# Antibody substitutions against an ArsR family regulator

The target is a DNA-binding transcriptional ArsR family regulator from the Rhizobium/Agrobacterium group.

Target sequence: MFDVANSASLLDAMSNPRRLEVLQILSEREVSVGELSAKIGLSQSALSQQLAKLRQKRLVNTRRDALTIYYSCDNPAVLRMLTALRDVYAPSAQLPRAS

Starting antibody Fv, with each chain numbered sequentially: VH: QVQLQESGPGLVKPSQTLSLTCSFSGFSLSTSNIAVGWIRQPSGKGLEWLAHILSKSYEKYNPSLKSRLTISKDTSKNQVSLKITSVTAADTAVYFCARLLQLEGAFDSWGQGTLVTVSS VL: DIQMTQSTSSLSASVGDRVTITCRASQSIDGQLNWYQQKPGKAVKLLIYWADRLQSGVPSRFSGSGSGTDYTLTISSLQQEDFATYFCQQYRGFRATFGQGTKLEIK

Predicted complex (target, then binder):
């Protein structure tokens, strides 16, 4: 039996296409809000609302450097879900093998 | 099949810059969540991660060595390079390059390593 | 900065033995723990990722377990070819750190 409440909370956070794309970008590196806004194609205010949902669930990290706020994601549950999604939608015969 | 191979100078004098090149095949750095990293091992000691670089030239460095390290890539040649400035005897080690699967956080394919000795 | 400690630097065992190698992180790494095998003259080999996932091509006698800060690598029936040094590694914050290694010597 897995933790239904935490699982549902994670899935809720990741279910929005824009938040999913944000998490995908943040799983690779630290990104400023301005760069993230440009990459996702959202205004900074709309992006801030999405980032607030991710912060509330403690799925992202923040760092302030002067006037710039940076985001990143190294949350293990998020990273494992991203890998699972990659595997689900990849052509099964074409998946590269790690070894 | 994935292969990586290190090349380096073998011997470097103290205070000089150590330059290393990793040549790889069987994958591309243009792929998301794939990186190439450098790890070193002094004789009889453990492994120390130095740096890695991803497809969009995002670079990550070991904080204890950051001021002395530069990682770069040449995507057209399937090569990644590492420079270490102001070397001392403490930089004598076997240097490995390895493919990093970023989501797994794991180095899944390694080169054989190249020994670099810092000696006057 | 997360430190990885392998408290045993050297371990002796016989072929057929069950062997357990331990690794401790200085703070929780939530299962983001990998195991590697290093033999002299050979490339380092990934054995286990995410604490308990067996890498393709690795014999099933290898297994991993653990959570939080404490992790183990188990070899259920030691073979002659398992003589090697074993390292654990974590990757929180996109920075890798390795344990010091445990050398497995076959009696």
């Amino acid at each position: 039996m897995f933790d239904v409440a935490n699982s549902a909370s994670l899935l809720d956070a990741m279910s929005n296409p824009r938040r999913l794309e944000v998490l995908q970008i943040l799983s690779e590196r630290e990104v400023s809000v301005g760069e993230l806004s440009a990459k996702i194609g959202l205004s900074q205010s709309a992006l801030s609302q999405q980032l607030a949902k991710l912060r509330q669930k403690r799925l992202v990290n923040t760092r302030r450097d002067a006037l710039t706020i940076y985001y990143s994601c190294d949350n293990p549950a998020v990273l494992r879900m991203l890998t699972a999604l990659r595997d689900v939608y990849a052509p099964s015969a074409q998946l590269p093998r790690a070894s | 099949q994935v292969q990586l191979q290190e090349s380096g100078p073998g011997l470097v004098k103290p205070s000089q810059t150590l330059s290393l090149t990793c040549s790889f095949s069987g994958f591309s750095l243009s792929t998301s969540n794939i990186a190439v990293g450098w790890i070193r091992q002094p004789s009889g000691k453990g492994l120390e991660w130095l740096a890695h670089i991803l497809s969009k030239s995002y670079e990550k460095y070991n904080p204890s060595l950051k001021s002395r390290l530069t990682i770069s890539k040449d995507t057209s040649k399937n090569q990644v390079s590492l420079k270490i400035t102001s070397v001392t005897a403490a930089d004598t080690a076997v240097y490995f390059c390895a493919r990093l699967l970023q989501l797994e956080g794991a180095f899944d394919s390694w080169g054989q390593g190249t020994l670099v000795t810092v000696s006057s | 900065d997360i430190q990885m400690t392998q408290s045993t630097s050297s371990l002796s065992a016989s072929v057929g033995d069950r062997v357990t190698i331990t690794c401790r992180a200085s703070q929780s790494i939530d299962g983001q723990l990998n195991w590697y095998q290093q033999k002299p003259g050979k490339a380092v080999k990934l054995l286990i990722y995410w604490a308990d996932r067996l890498q393709s091509g690795v014999p099933s006698r290898f297994s991993g377990s653990g959570s939080g800060t404490d992790y183990t690598l188990t070899i259920s029936s030691l073979q002659q070819e398992d003589f090697a040094t074993y390292f654990c590694q974590q990757y929180r914050g996109f920075r890798a750190t390795f344990g010091q290694g445990t050398k497995l010597e076959i009696k």

Every structure and effect on binding described here is a computed estimate, presumably sensible but not measured.

## 1. Light R92E

Light Arg92, in CDR-L3, forms a salt bridge with target Asp74. What does reversing its charge do?

The substitution is expected to reduce affinity greatly, and the candidate has no reliable modelled pose. Glutamate probably turns an attraction to Asp74 into a repulsion. The starting design remains the reference, the best design so far.

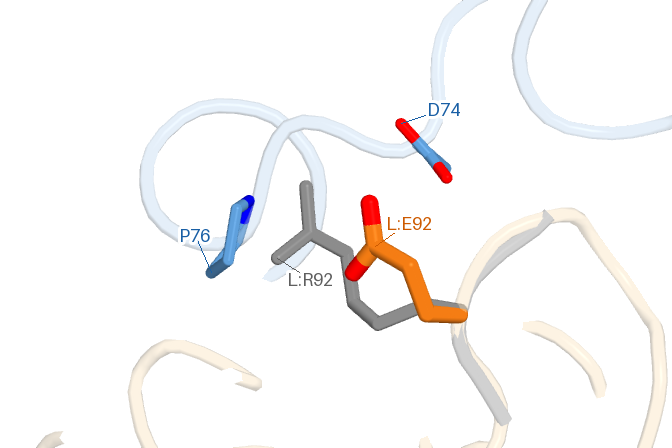
Light R92E is overlaid on the reference pose, with the old side chain gray, the new one orange, and target Asp74 and Pro76 blue. Throughout, dashed lines are the polar contacts of just the one model drawn; the discussion ignores those that don't recur across predictions.

## 2. Light F94T

Light Phe94, also in CDR-L3, rests against target Ser27, Glu28 and Arg29. Can threonine take its place?

This candidate is predicted to be strongly deleterious and is set aside. It cannot be placed on the target with confidence, but a small polar side chain presumably covers too little of the surface that the ring occupies.

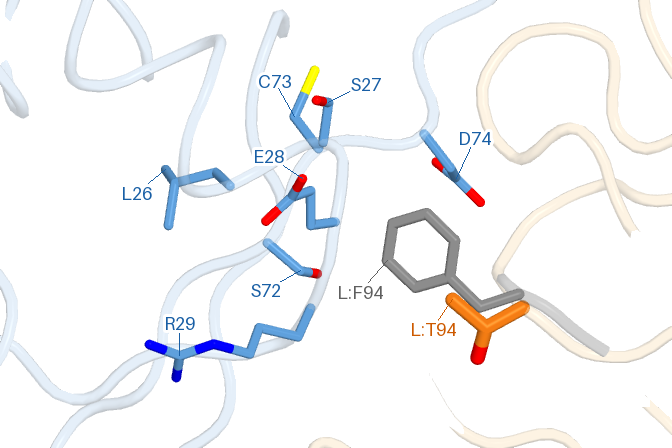
Light F94T is overlaid on the reference pose beside target Leu26 to Arg29 and Ser72 to Asp74.

## 3. Heavy N33G

Heavy Asn33, in CDR-H1, lies against target Glu28 and hydrogen-bonds to it through both backbone and side chain. What follows from removing the side chain?

Glycine is expected to enhance affinity. The backbone hydrogen bond survives, and neighbouring heavy Ser32 now bonds to Glu28, perhaps because the loop has more room and freedom to settle around the carboxylate. Heavy N33G joins the reference.

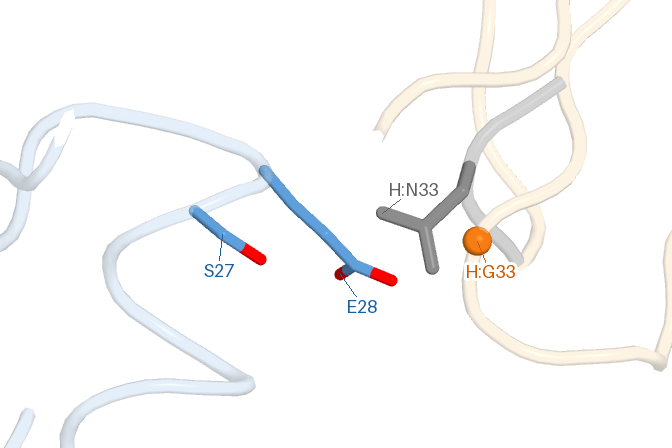
Heavy N33G is shown with target Ser27 and Glu28.

## 4. Light R92S

Light Arg92 still pairs with target Asp74. How does a small, uncharged serine fare here?

The change is predicted to be deleterious, so arginine stays. Ser92 makes no lasting target contact, and light Gln32 loses its hydrogen bond to the Asp74 backbone. Together with the glutamate result, this suggests that avoiding repulsion is insufficient: the long, positive side chain itself contributes.

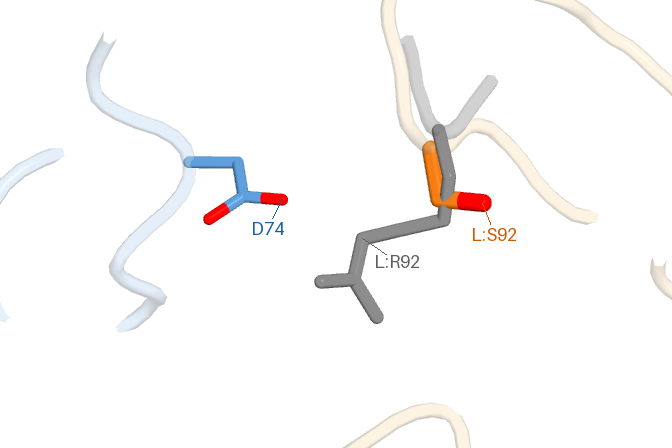
Light R92S appears beside target Asp74.

## 5. Light Q32T

In the reference, light Gln32 of CDR-L1 hydrogen-bonds to the backbone of target Asp74. Does shortening it to threonine matter?

The substitution is predicted to be neutral and is not kept. Thr32 sits against target Pro76, the light Gly93 backbone gains a hydrogen bond to Asp74, and light Trp50 loses contact with target Leu79. These gains and losses seem to cancel.

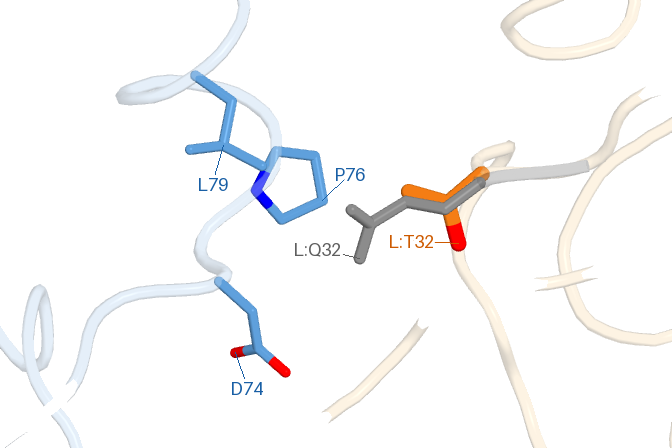
Light Q32T is drawn with target Asp74, Pro76 and Leu79.

## 6. Heavy Y58W

Heavy Tyr58, in CDR-H2, leans on target Arg29. What does a larger aromatic ring bring?

Tryptophan is expected to reduce affinity, leaving the reference unchanged. It touches target Glu28 as well as Arg29, so the contacts do not explain the decline. The extra bulk may simply fit less comfortably.

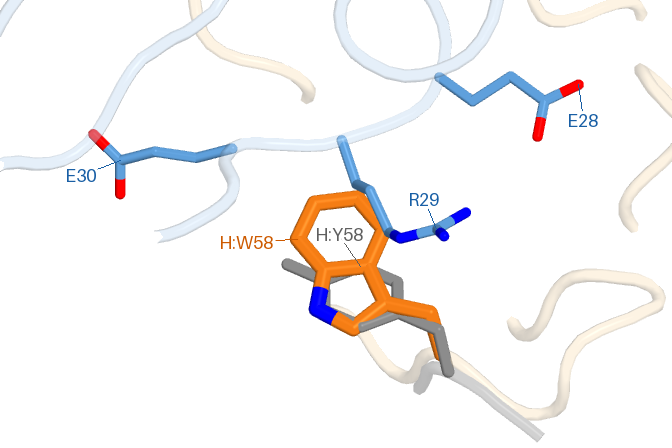
Heavy Y58W is shown near target Glu28, Arg29 and Glu30.

## 7. Heavy K56W

Heavy Lys56, in CDR-H2, has no persistent target contact in the reference. What happens with tryptophan there?

This candidate is predicted to be deleterious and is dropped. Trp56 reaches target Ile25, Arg29 and Lys39, but the antibody shifts on the target. Accommodating the ring plausibly costs more than the new packing returns.

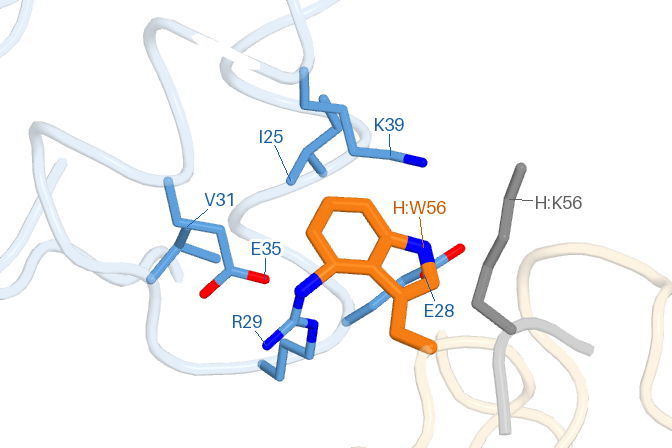
Heavy K56W is drawn among target Ile25, Glu28, Arg29, Val31, Glu35 and Lys39.

## 8. Heavy Y58D

The ring of heavy Tyr58 lies against positively charged target Arg29. How does an acidic side chain compare?

Affinity is expected to stay about the same, and tyrosine is retained. Asp58 keeps contact with Arg29 and forms a salt bridge to it, but also comes close to target Glu35. That repulsion may offset the new attraction.

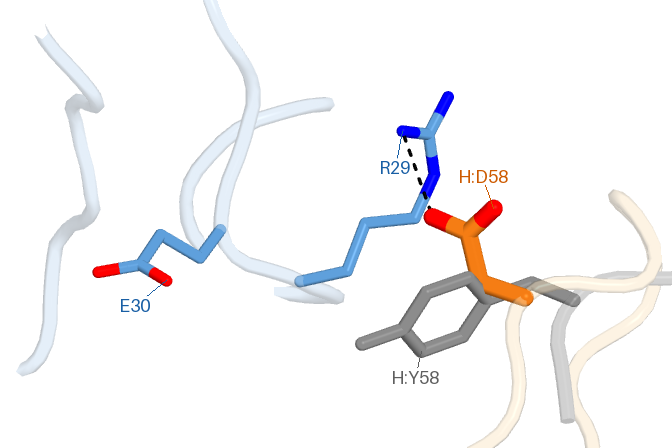
Heavy Y58D appears with target Arg29 and Glu30.

## 9. Light F94L

In the reference, light Phe94 contacts target Ser27, Glu28, Arg29 and Ser72. Can leucine, hydrophobic but not aromatic, do the same job?

Leucine is expected to reduce affinity sharply, and no dependable pose emerges. Since threonine also fares badly, the site likely favors the size and flat face of a ring over hydrophobicity alone. Phe94 stays.

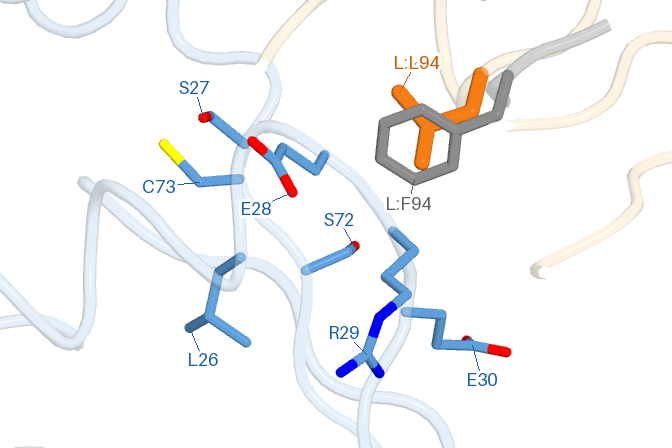
Light F94L is shown with target Leu26 to Glu30, Ser72 and Cys73.

## 10. Light W50D

Light Trp50, in CDR-L2, covers Leu79, Arg80 and Thr83 on a target helix. What comes of placing aspartate near that arginine?

The exchange is predicted to be highly deleterious, and the reference stands. The pose is too uncertain to assign new contacts. Any attraction to Arg80 apparently cannot replace the broad packing of the indole ring.

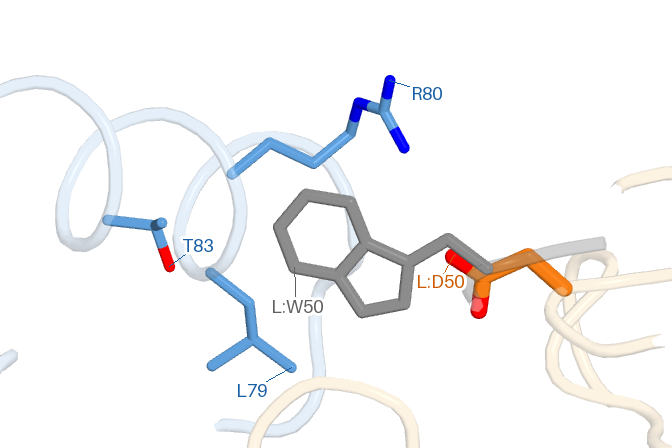
Light W50D is drawn beside target Leu79, Arg80 and Thr83.

## 11. Heavy R99Y

Heavy Arg99, at the base of CDR-H3, only grazes target Leu95, Pro96 and Arg97. What is the effect of tyrosine here?

It is expected to reduce affinity severely, so arginine is kept. The candidate has no trustworthy pose, which such faint contacts do not explain. Arg99 may instead support the shape of CDR-H3, whose other residues engage the target.

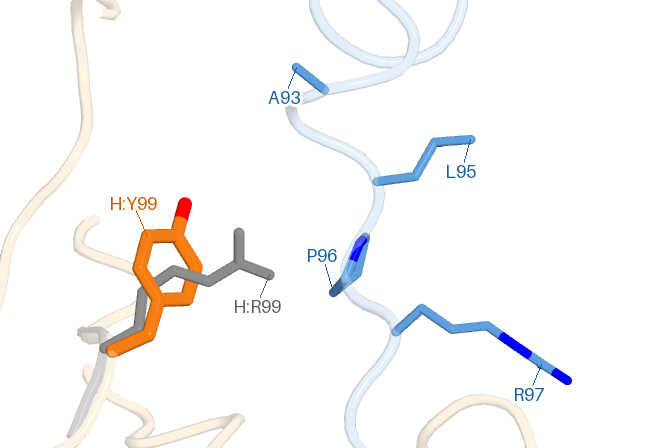
Heavy R99Y is overlaid on the reference pose near target Ala93, Leu95, Pro96 and Arg97.

## 12. Heavy S109T

Heavy Ser109, at the other end of CDR-H3, just brushes target Ala98. Does an added methyl group make a difference?

Threonine is predicted to be neutral and is not carried forward. It makes no stable target contact, which suggests that this position lies at the margin of the interface.

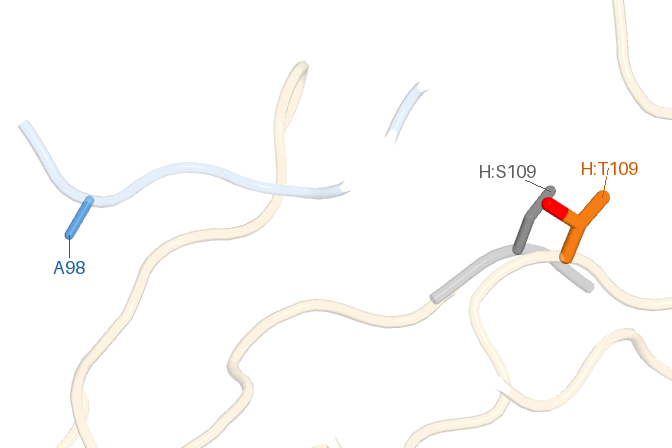
Heavy S109T is shown with target Ala98.

## 13. Heavy G26S

Heavy Gly26, in CDR-H1, has no consistent contact with the target. What does giving it a side chain do?

Little change in affinity is expected, and the reference keeps glycine. Ser26 likewise finds no partner on the target, and the loop seems to tolerate it.

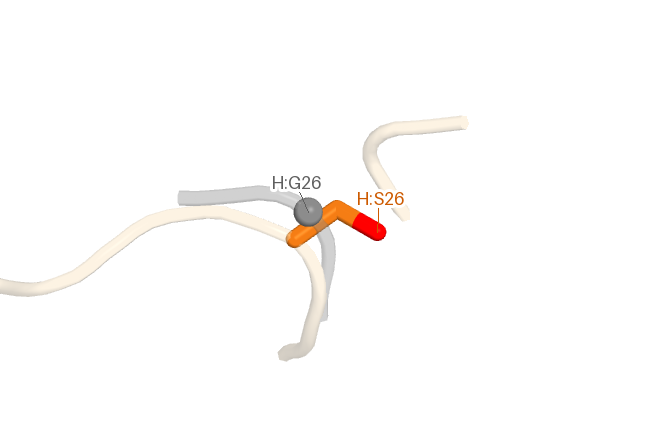
Heavy G26S is shown with no target residue near enough to draw.

## 14. Heavy L54N

Heavy Leu54, in CDR-H2, presses against target Glu28. How does a polar residue of similar size perform?

Asparagine is predicted to be beneficial. It hardly touches Glu28 itself, but heavy Lys56 now forms a salt bridge with that residue. Removing a hydrophobic group from beside the carboxylate probably lets the lysine approach. Heavy L54N joins heavy N33G in the reference.

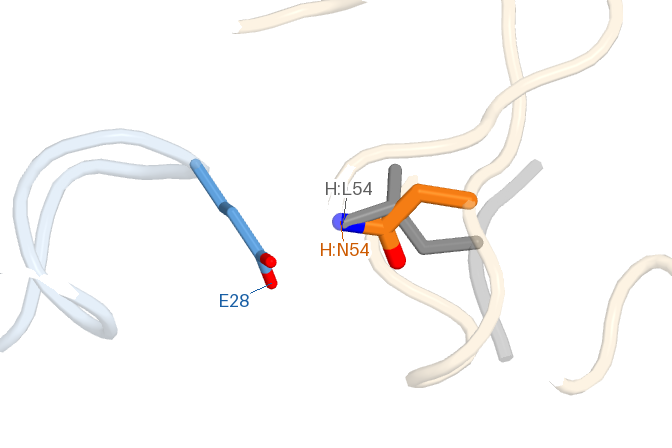
Heavy L54N appears beside target Glu28.

## 15. Heavy K56R

Heavy Lys56 now pairs with target Glu28. Does it matter if arginine supplies the charge?

The substitution is expected to enhance affinity, and this candidate becomes the reference. Arg56 keeps the salt bridge and also lies against Glu28, while heavy Asn54 gains a hydrogen bond to the same residue. The flat, charged guanidinium group likely suits the carboxylate better than lysine's amine or the bulky, uncharged tryptophan tried earlier.

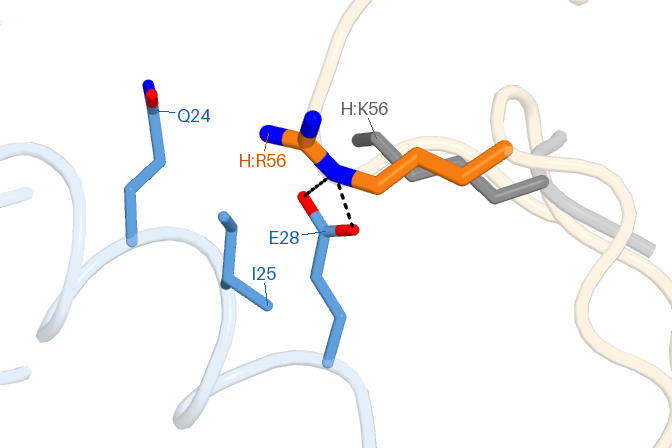
Heavy K56R is drawn with target Gln24, Ile25 and Glu28.

## What this target wants from a binder

The best design overall carries heavy N33G+L54N+K56R. It has a confidently modelled interface and is predicted to bind far better than the starting design.

Its sequence is: VH: QVQLQESGPGLVKPSQTLSLTCSFSGFSLSTSGIAVGWIRQPSGKGLEWLAHINSRSYEKYNPSLKSRLTISKDTSKNQVSLKITSVTAADTAVYFCARLLQLEGAFDSWGQGTLVTVSS VL: DIQMTQSTSSLSASVGDRVTITCRASQSIDGQLNWYQQKPGKAVKLLIYWADRLQSGVPSRFSGSGSGTDYTLTISSLQQEDFATYFCQQYRGFRATFGQGTKLEIK

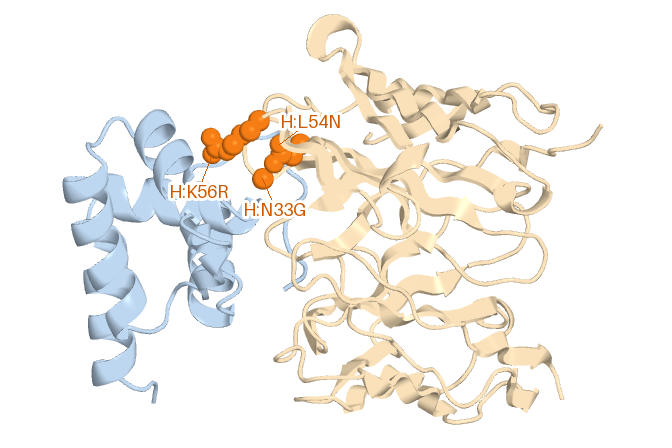
The whole final complex is shown with the target pale blue, the antibody pale orange and the side chains that differ from the start as orange spheres.

The predictions favor a polar, positively charged surround for target Glu28. The heavy chain supplies it through Ser32, the Gly33 backbone, Asn54 and Arg56, while Gln102 hydrogen-bonds to the glutamate's backbone. Each retained substitution comes with a new bond from a neighbouring residue to Glu28, so these positions are best considered together.

On the light chain, the predictions favor arginine at 92 for target Asp74, phenylalanine at 94 against target Ser27 to Arg29 and Ser72, and tryptophan at 50 across target Leu79, Arg80 and Thr83. Heavy Leu103 meets target Leu82 and Thr83, and heavy Glu104 pairs with target Arg86, though neither antibody residue is tested by substitution. There is some latitude at heavy 58, which accepts tyrosine or aspartate, and at light 32, which accepts glutamine or threonine.

The predictions disfavor removing or reversing the charge at light 92, trading the rings at light 50 and 94 for smaller side chains, and placing tryptophan at heavy 56 or 58, even though it adds contacts. They also favor keeping heavy Arg99, despite how little of the target it touches.